# Mutating a nanobody against an eL8-family protein

An arginine on one of the target's helices meets both the framework and the CDR3 loop of a 119-residue nanobody. The target is a ribosomal protein eL8/eL30/eS12/Gadd45 domain-containing protein from Bacillota.

Target sequence: MINQTTKILQLLGLIRRAGQLVTGEGDVIKAMQQQQTRLVFLAADAGAATQKKFRDKANTYQVTLCEDFTRLELSQALGQSRSSVAITQAGFTKKLLQLLEQTN

Starting nanobody: EVQLLESGGGEVQPGGSLRLSCAASGFTLEGSYISWYRQAPGKQREWVSVILPGDQTFYAESVKGRFTISRDNAKNTLYLQMSSLRAEDTAVYYCAKFGDDPGPDDDYWGQGTLVTVKP

Folding the sequences together gives this model.
């Protein structure tokens, strides 16, 4: 069967090209606060303070937080150095959540 | 060599329909992520639609319900069926194949086909 981790990362790159995500810690937190996203990726190797901040915000605004990918993996998928990403399009969000459930 | 060639553009009246084609060579459309984009004069290029391996499709909100992306794997050709066309749909339409690595240097674009919706 096809590698779901690879599919998720490829789709992130496509979503970025489509302009259907935001990156940067400040912009991602703003997107959660403004209900522009239901799915956020945070680098698994982010510092503890950053992890706590994102977990608290995601819980407050009822956003799904995925911490399954390293900064390197996310940066390679997005084509720039980034540790956090908010998906802003409903169809892509549903597809990513489906793929994430299948990795378990 | 990856090549993408768009066709089917032209002038239509508001409410009209067009079908755009994108002939692909140098790779197999089946199993690929393939997209339509458009660029209106003086505006940035914007995403229109994508078809995934397994034929699941996604659309920009501005075209959802009016445009349909599809492909014919036997002809290695991507299509965009456009209906209920409006003046704001006037643009050069491009098909695109993006490489596995992120960044514009690994992306392949067609030369585009012009769609003009007359007022």
């Amino acid at each position: 069967m096809i590698n779901q981790t690879t599919k998720i990362l490829q789709l992130l790159g496509l979503i970025r090209r489509a302009g259907q995500l935001v990156t940067g810690e400040g912009d991602v937190i703003k997107a959660m606060q403004q209900q522009q996203t239901r799915l956020v990726f945070l680098a698994a190797d982010a510092g503890a303070a950053t992890q706590k901040k994102f977990r608290d915000k995601a819980n407050t605004y009822q956003v799904t937080l995925c911490e399954d990918f390293t900064r390197l993996e996310l940066s390679q998928a997005l084509g720039q150095s980034r540790s956090s990403v908010a998906i802003t399009q409903a169809g892509f969000t549903k597809k990513l959540l489906q793929l994430l459930e299948q990795t378990n | 060599e990856v090549q993408l060639l768009e066709s089917g553009g032209g002038e239509v009246q508001p409410g009209g329909s067009l079908r755009l084609s994108c002939a692909a060579s140098g790779f197999t459309l089946e199993g690929s992520y393939i997209s339509w984009y458009r660029q209106a004069p003086g505006k940035q290029r914007e995403w229109v639609s994508v078809i995934l391996p397994g034929d699941q499709t996604f659309y920009a909100e501005s075209v959802k319900g009016r445009f349909t992306i599809s492909r014919d794997n036997a002809k290695n050709t991507l299509y965009l069926q456009m209906s209920s066309l409006r003046a704001e749909d006037t643009a050069v339409y491009y098909c695109a194949k993006f490489g596995d690595d992120p960044g514009p240097d690994d992306d392949y674009w067609g030369q585009g086909t012009l769609v003009t919706v007359k007022p």

Numbering runs sequentially along each chain and follows no antibody scheme. The arginine is target R17, and the site extends across target L14, F92 and K95, where the nanobody's CDR2 lies. All structures and binding effects here are computed, not measured. Each mutant is made from the incumbent, the best nanobody so far.

1. Does F58S/G99S/D100R/D107G reduce predicted affinity? Binder F58 rests against target G91, F92 and K95, G99 and D100 graze target R17 and Q10 respectively, and D107 forms a salt bridge with target R17. Yes, predicted affinity falls sharply. The mutant cannot be placed reliably on the target. Losing both the aromatic ring and the salt bridge is a plausible cause, though no single mutation can be blamed.

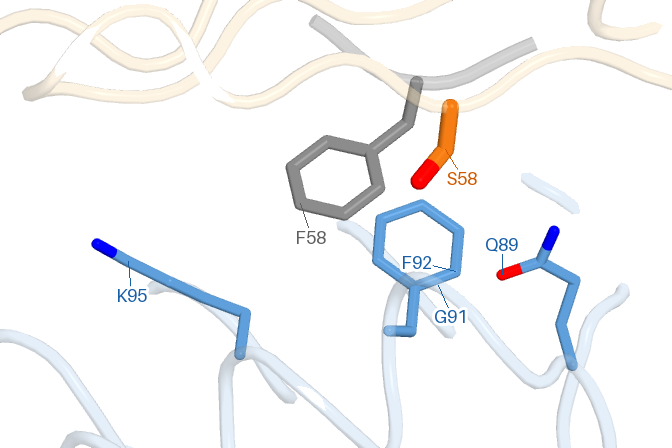
F58S, with the old side chain in gray, the new one in orange, and target Q89, G91, F92 and K95 in blue. Each close-up shows one of several predicted models, with close polar atoms joined by dashes; only those that persist from model to model count as bonds in the text.

2. Does L52E, replacing a CDR2 leucine that just reaches target K95, give better predicted affinity than the incumbent has? No, the two are computed to be about equal, and the starting design stays. The glutamate forms a salt bridge with that lysine, but the attraction may only repay the cost of taking water away from both charges.

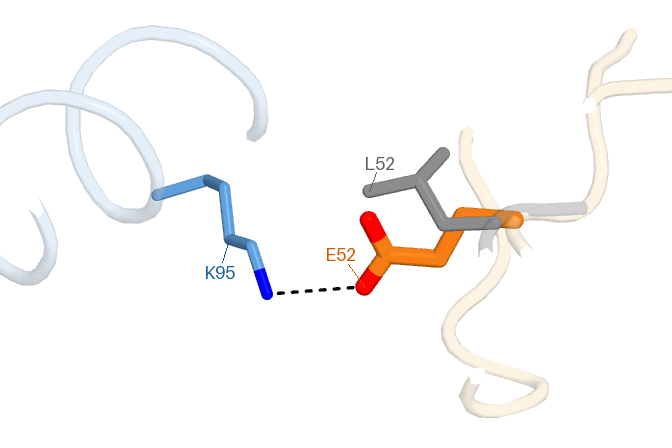
L52E beside target K95.

3. Is V50I/F98T/D100N/G103I predicted to be worse at binding? Binder V50 lies against target L14 and F92, and F98 against target R17, while D100 and G103 skim target Q10 and R17. Yes, it is modelled as worse. Binder I50 and T98 keep the same partners, N100 gains a backbone hydrogen bond with target Q10, and I103 brushes target Q76, but P102 leaves target G79. These contacts do not reveal which mutation is responsible.

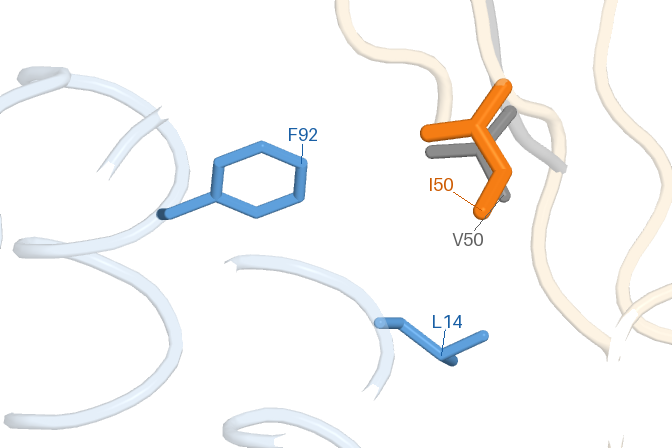
V50I with target L14 and F92.

4. Is modelled binding impaired by D101W/G103Q? In CDR3, D101 makes a backbone hydrogen bond with target R17, which G103 only grazes. Not at all: predicted binding is enhanced, and this mutant becomes the incumbent. Binder W101 spreads over target L9, Q10, Q76 and A77, makes a backbone hydrogen bond with Q10, and bonds to the backbone of target E73. Binder Q103 finds no lasting partner, so the surface buried by the large indole is the likelier explanation, although the two mutations are not tested separately.

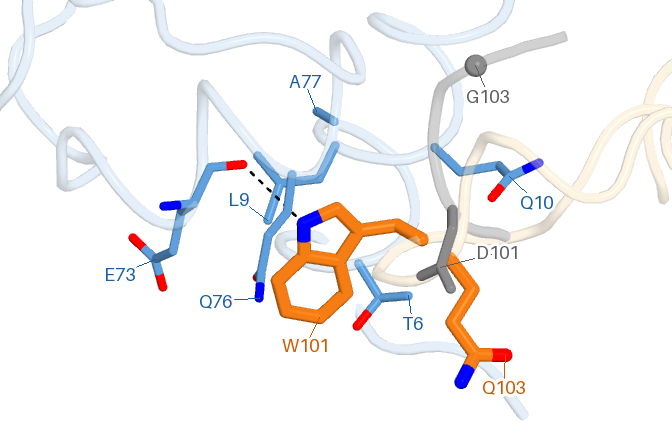
D101W/G103Q near target L9, Q10, E73, Q76 and A77, with the old binder laid onto the new pose.

5. Does Q103Y, at a CDR3 position that stays clear of the target, favor or disfavor predicted binding? It is computed to do neither, and the incumbent stays. The tyrosine is as unengaged as the glutamine, which probably explains the tolerance. Elsewhere, binder L52 settles against target K95.

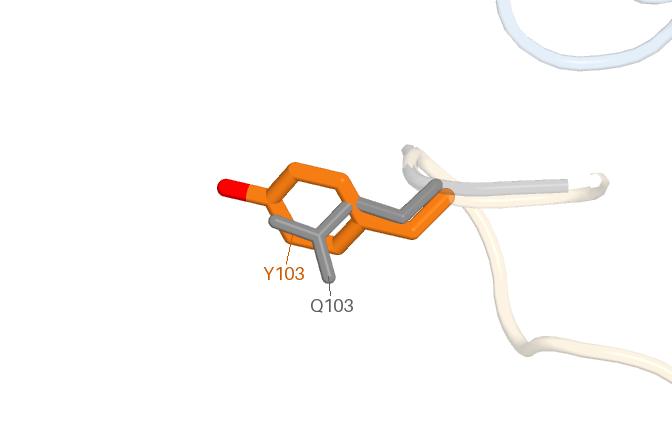
Q103Y, with no target residue near enough to be drawn.

6. Does modelled binding survive G54D/P102V intact? G54 in CDR2 has no regular partner, and P102 in CDR3 leans on target Q76. Yes, it is predicted to be intact but no better, so neither mutation is kept. Binder D54 pairs with target K95, and V102 nestles among target G13, R17, L78 and G79. Binder Q56 loses its hydrogen bond to the same lysine, which may offset the gains.

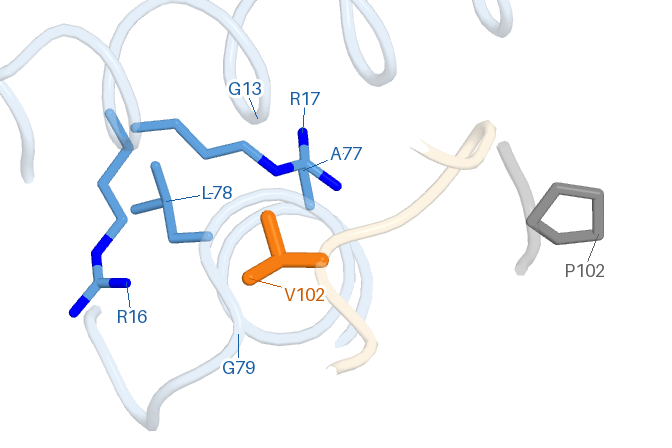
P102V among target G13, R17, L78 and G79, with the old binder laid onto the new pose.

7. Does F98E/P102S reduce predicted affinity, given that binder F98 covers target L14 and R17 and binder P102 meets target Q76? Yes, computed affinity decreases. Binder E98 contacts target G13, L14 and R17, with a hydrogen bond to the L14 backbone and a salt bridge to R17, while binder S102 falls out of contact. Burying a carboxylate beside a leucine may cost more than these bonds return, though the loss of the loop's proline could also matter.

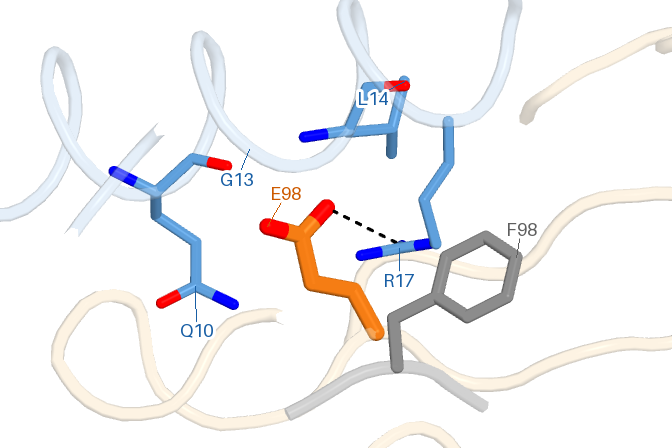
F98E with target Q10, G13, L14 and R17.

8. Does F58A/W101S give better predicted affinity? Binder F58 covers target G91, F92 and K95, while W101 covers target L9, Q10, Q76 and A77 and bonds to target E73. No, predicted affinity is far poorer. Binder A58 retains only target F92, and S101 scarcely reaches target R17. The nanobody shifts, picking up contacts with target L11, K95 and Q98 that apparently cannot replace two large aromatic surfaces.

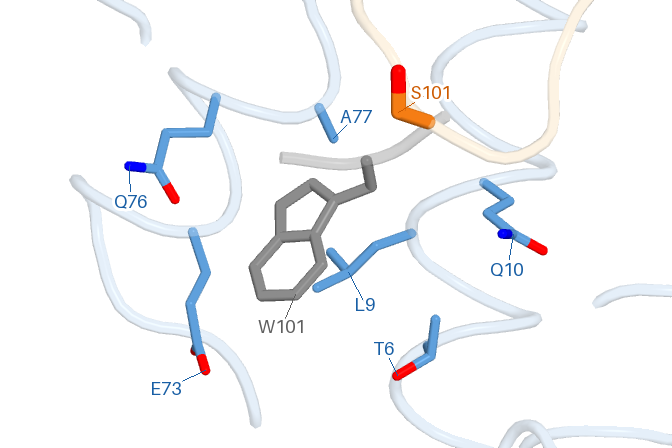
W101S with target T6, L9, Q10, E73, Q76 and A77.

9. Is Y33W, which enlarges a CDR1 ring lying against target Q10 and L14, expected to be worse at binding? Yes, it is predicted to be worse. The tryptophan keeps both partners and adds target L11, so the contacts do not explain the decline. The larger ring may fit awkwardly in these surroundings.

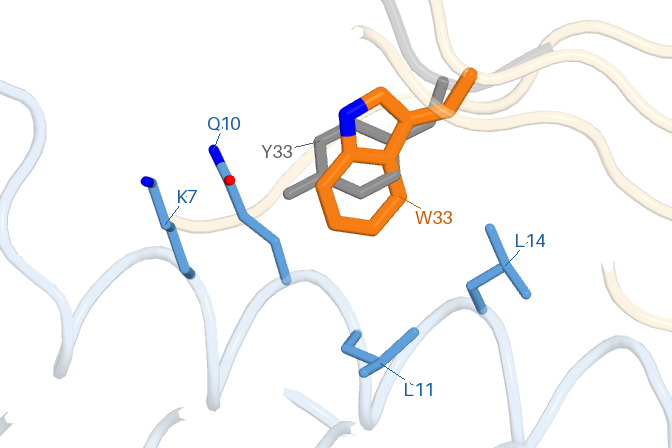
Y33W with target K7, Q10, L11 and L14.

10. Is modelled binding impaired by D107Y, which replaces the CDR3 aspartate paired with target R17? Yes, it is predicted to be impaired. The tyrosine lies against the arginine but offers no negative charge, and framework Y37 loses a hydrogen bond to the backbone of target A18. This single mutation suggests that the salt bridge is worth more here than an aromatic contact.

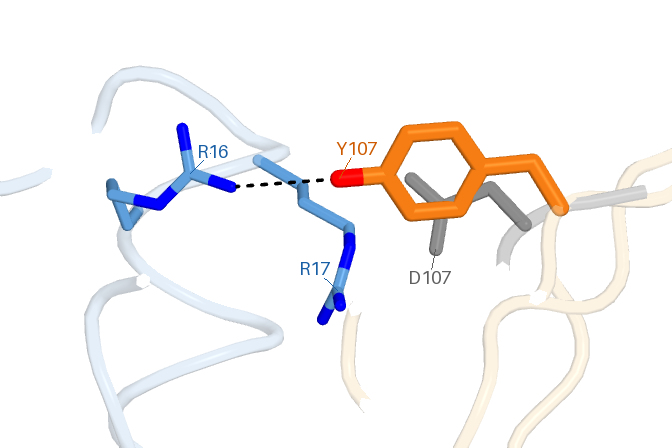
D107Y beside target R16 and R17.

11. Does Y59T/G99H/P102T/D107Y favor or disfavor predicted binding? Binder Y59 and G99 brush target Q89 and R17 respectively, P102 meets target Q76, and D107 pairs with target R17. It disfavors binding in the model. Binder T59 still brushes its neighbor, H99 and T102 disengage, and F98 reaches target G13. The salt bridge and the bond from binder Y37 to target A18 vanish again, so D107Y could be enough to explain the result.

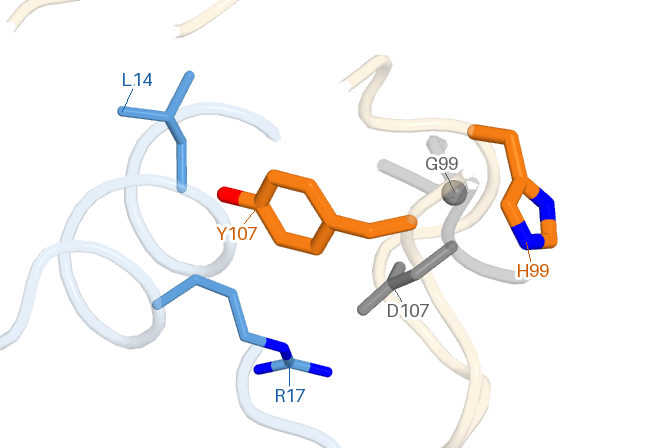
D107Y and G99H with target L14 and R17.

12. Does modelled binding survive P104E intact, when this CDR3 proline has a backbone hydrogen bond with target R17? No, it is predicted to weaken. The glutamate holds no contact with the target, despite the arginine's opposite charge. Proline's rigidity probably helps present the backbone for that bond.

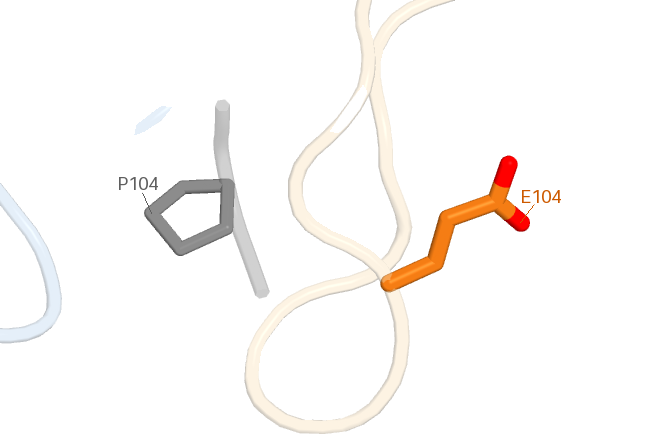
P104E, with the old binder laid onto the new pose and no target residue near enough to be drawn.

13. Does Y33W/D100K/P102V/Q103Y reduce predicted affinity? Binder Y33 touches target Q10 and L14, D100 touches target Q10, P102 touches target Q76, and Q103 is free. No, computed affinity increases, and all four mutations enter the incumbent. Binder W33 and K100 keep the old partners, Y103 stays free, and V102 fits against target G13, R17 and G79. Binder G99 gains a backbone hydrogen bond with target R17, while W101 releases target Q76 and A77 and Y37 loses its bond to target A18. Earlier, Y33W alone is unfavorable, and Q103Y and G54D/P102V are neutral. The gain may therefore come from D100K or from the combination reseating CDR3.

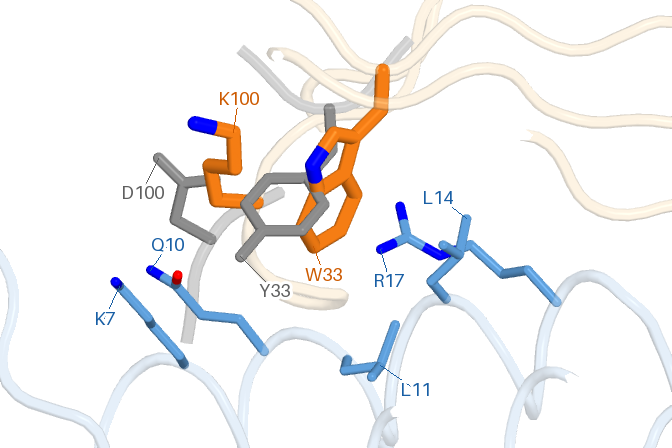
Y33W and D100K with target K7, Q10, L11, L14 and R17.

14. Does Y103A/D107W give better predicted affinity, replacing an unengaged tyrosine and the aspartate that bridges to target R17? No, predicted affinity is far poorer, and no trustworthy complex emerges. By analogy with D107Y, exchanging the charge for a bulky ring is the likely cause, though Y103A may contribute.

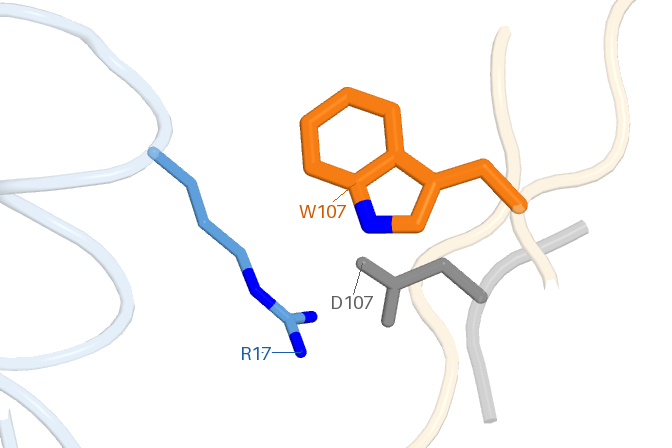
D107W beside target R17.

15. Is V50F/F58M/K100H/V102D predicted to be worse at binding? Binder V50 meets target F92, F58 spans target G91, F92 and K95, K100 meets target Q10, and V102 sits against target G13, R17 and G79. Yes, it is modelled as far worse. Binder F50 adds target L11 and L14, M58 keeps the ring's partners, H100 skims target I2, T6 and Q10, and D102 loses contact. Backbone hydrogen bonds with target Q89 and R17 give way to new ones with target Q10. Crowding at position 50, the missing ring at 58 and a charge at 102 are all possible causes.

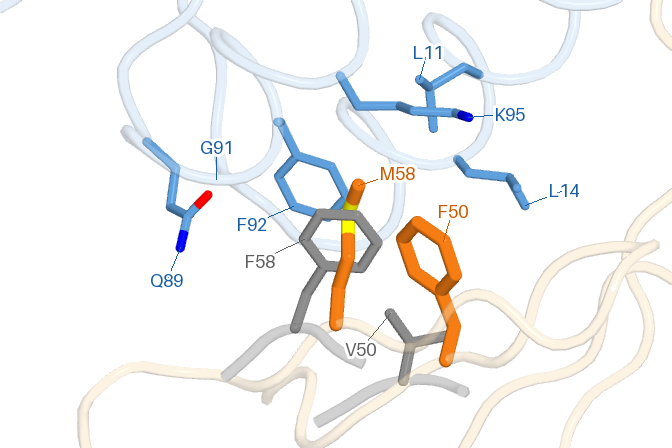
F58M and V50F with target L11, L14, Q89, G91, F92 and K95.

16. Is modelled binding impaired by F98L, which shrinks the CDR3 side chain resting on target L14 and R17? Not at all: it is predicted to be enhanced, and the mutant becomes the incumbent. The leucine touches both residues only lightly, while binder Y37 closes onto target R17 and binder L52 onto target K95. A smaller side chain that is still hydrophobic may let the rest of the interface settle, without the polarity of the threonine or glutamate tried here.

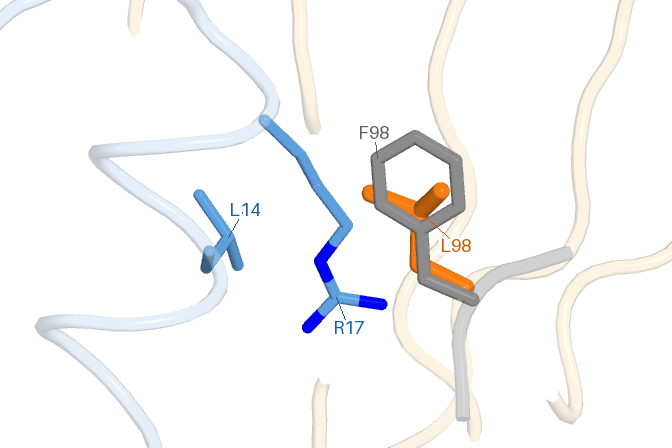
F98L with target L14 and R17.

17. Does F58G/Y59S favor or disfavor predicted binding? Binder F58 lies across target G91, F92 and K95, and Y59 makes a backbone hydrogen bond with target Q89. It strongly disfavors binding in the model, leaving no dependable pose to inspect. Removing adjacent aromatic side chains probably uncovers the hydrophobic patch, and glycine may also loosen the strand.

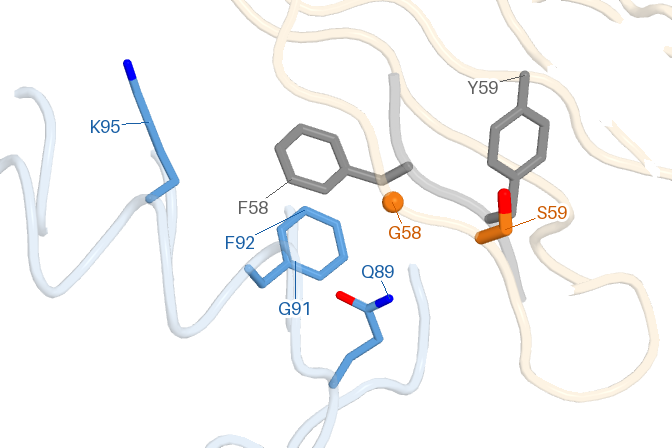
F58G/Y59S with target Q89, G91, F92 and K95.

The best design overall is mutant 16, which carries Y33W/F98L/D100K/D101W/P102V/G103Y. Its interface is modelled with confidence, and it is predicted to bind far better than the starting nanobody.

Final sequence: EVQLLESGGGEVQPGGSLRLSCAASGFTLEGSWISWYRQAPGKQREWVSVILPGDQTFYAESVKGRFTISRDNAKNTLYLQMSSLRAEDTAVYYCAKLGKWVYPDDDYWGQGTLVTVKP

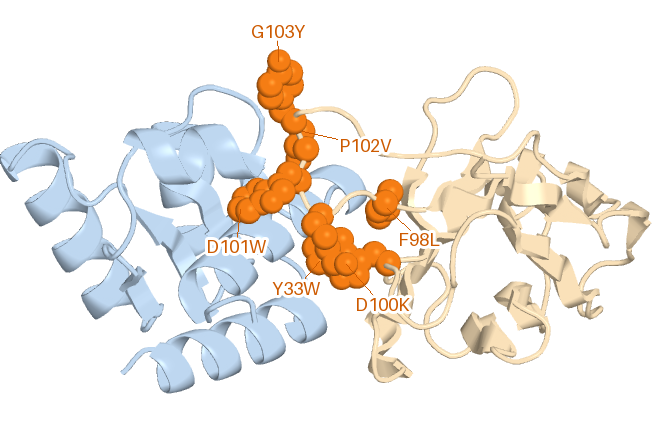
The final complex, with the target in pale blue, the binder in pale orange, and side chains that differ from the start as orange spheres.

What does this target want from a binder? Around target R17, the predictions favor an aspartate at binder position 107, supported by Y37 and a backbone hydrogen bond from G99. They also favor keeping P104, probably for loop shape, and a moderately sized hydrophobic residue, leucine, at 98. Valine at 102 fits beside target G13 and G79, though it appears in an improvement only alongside other mutations.

Over target L14, F92 and K95, the predictions favor a nonpolar cover, supplied by binder W47, V50 and F58. Every mutant lacking F58 fares far worse, although each carries other mutations too. Beside target L9 and Q10, they favor a large aromatic residue at binder position 101. Tryptophan at 33 seems to depend on its surroundings, while 103 accepts glutamine or tyrosine equally.

The predictions argue against trading the charge at 107 for a ring, shrinking the aromatics at 58 and 101, or making 98 and 102 polar. Extra contacts alone are a poor guide: new salt bridges to target K95 bring no computed gain, whereas a lighter touch at 98 does.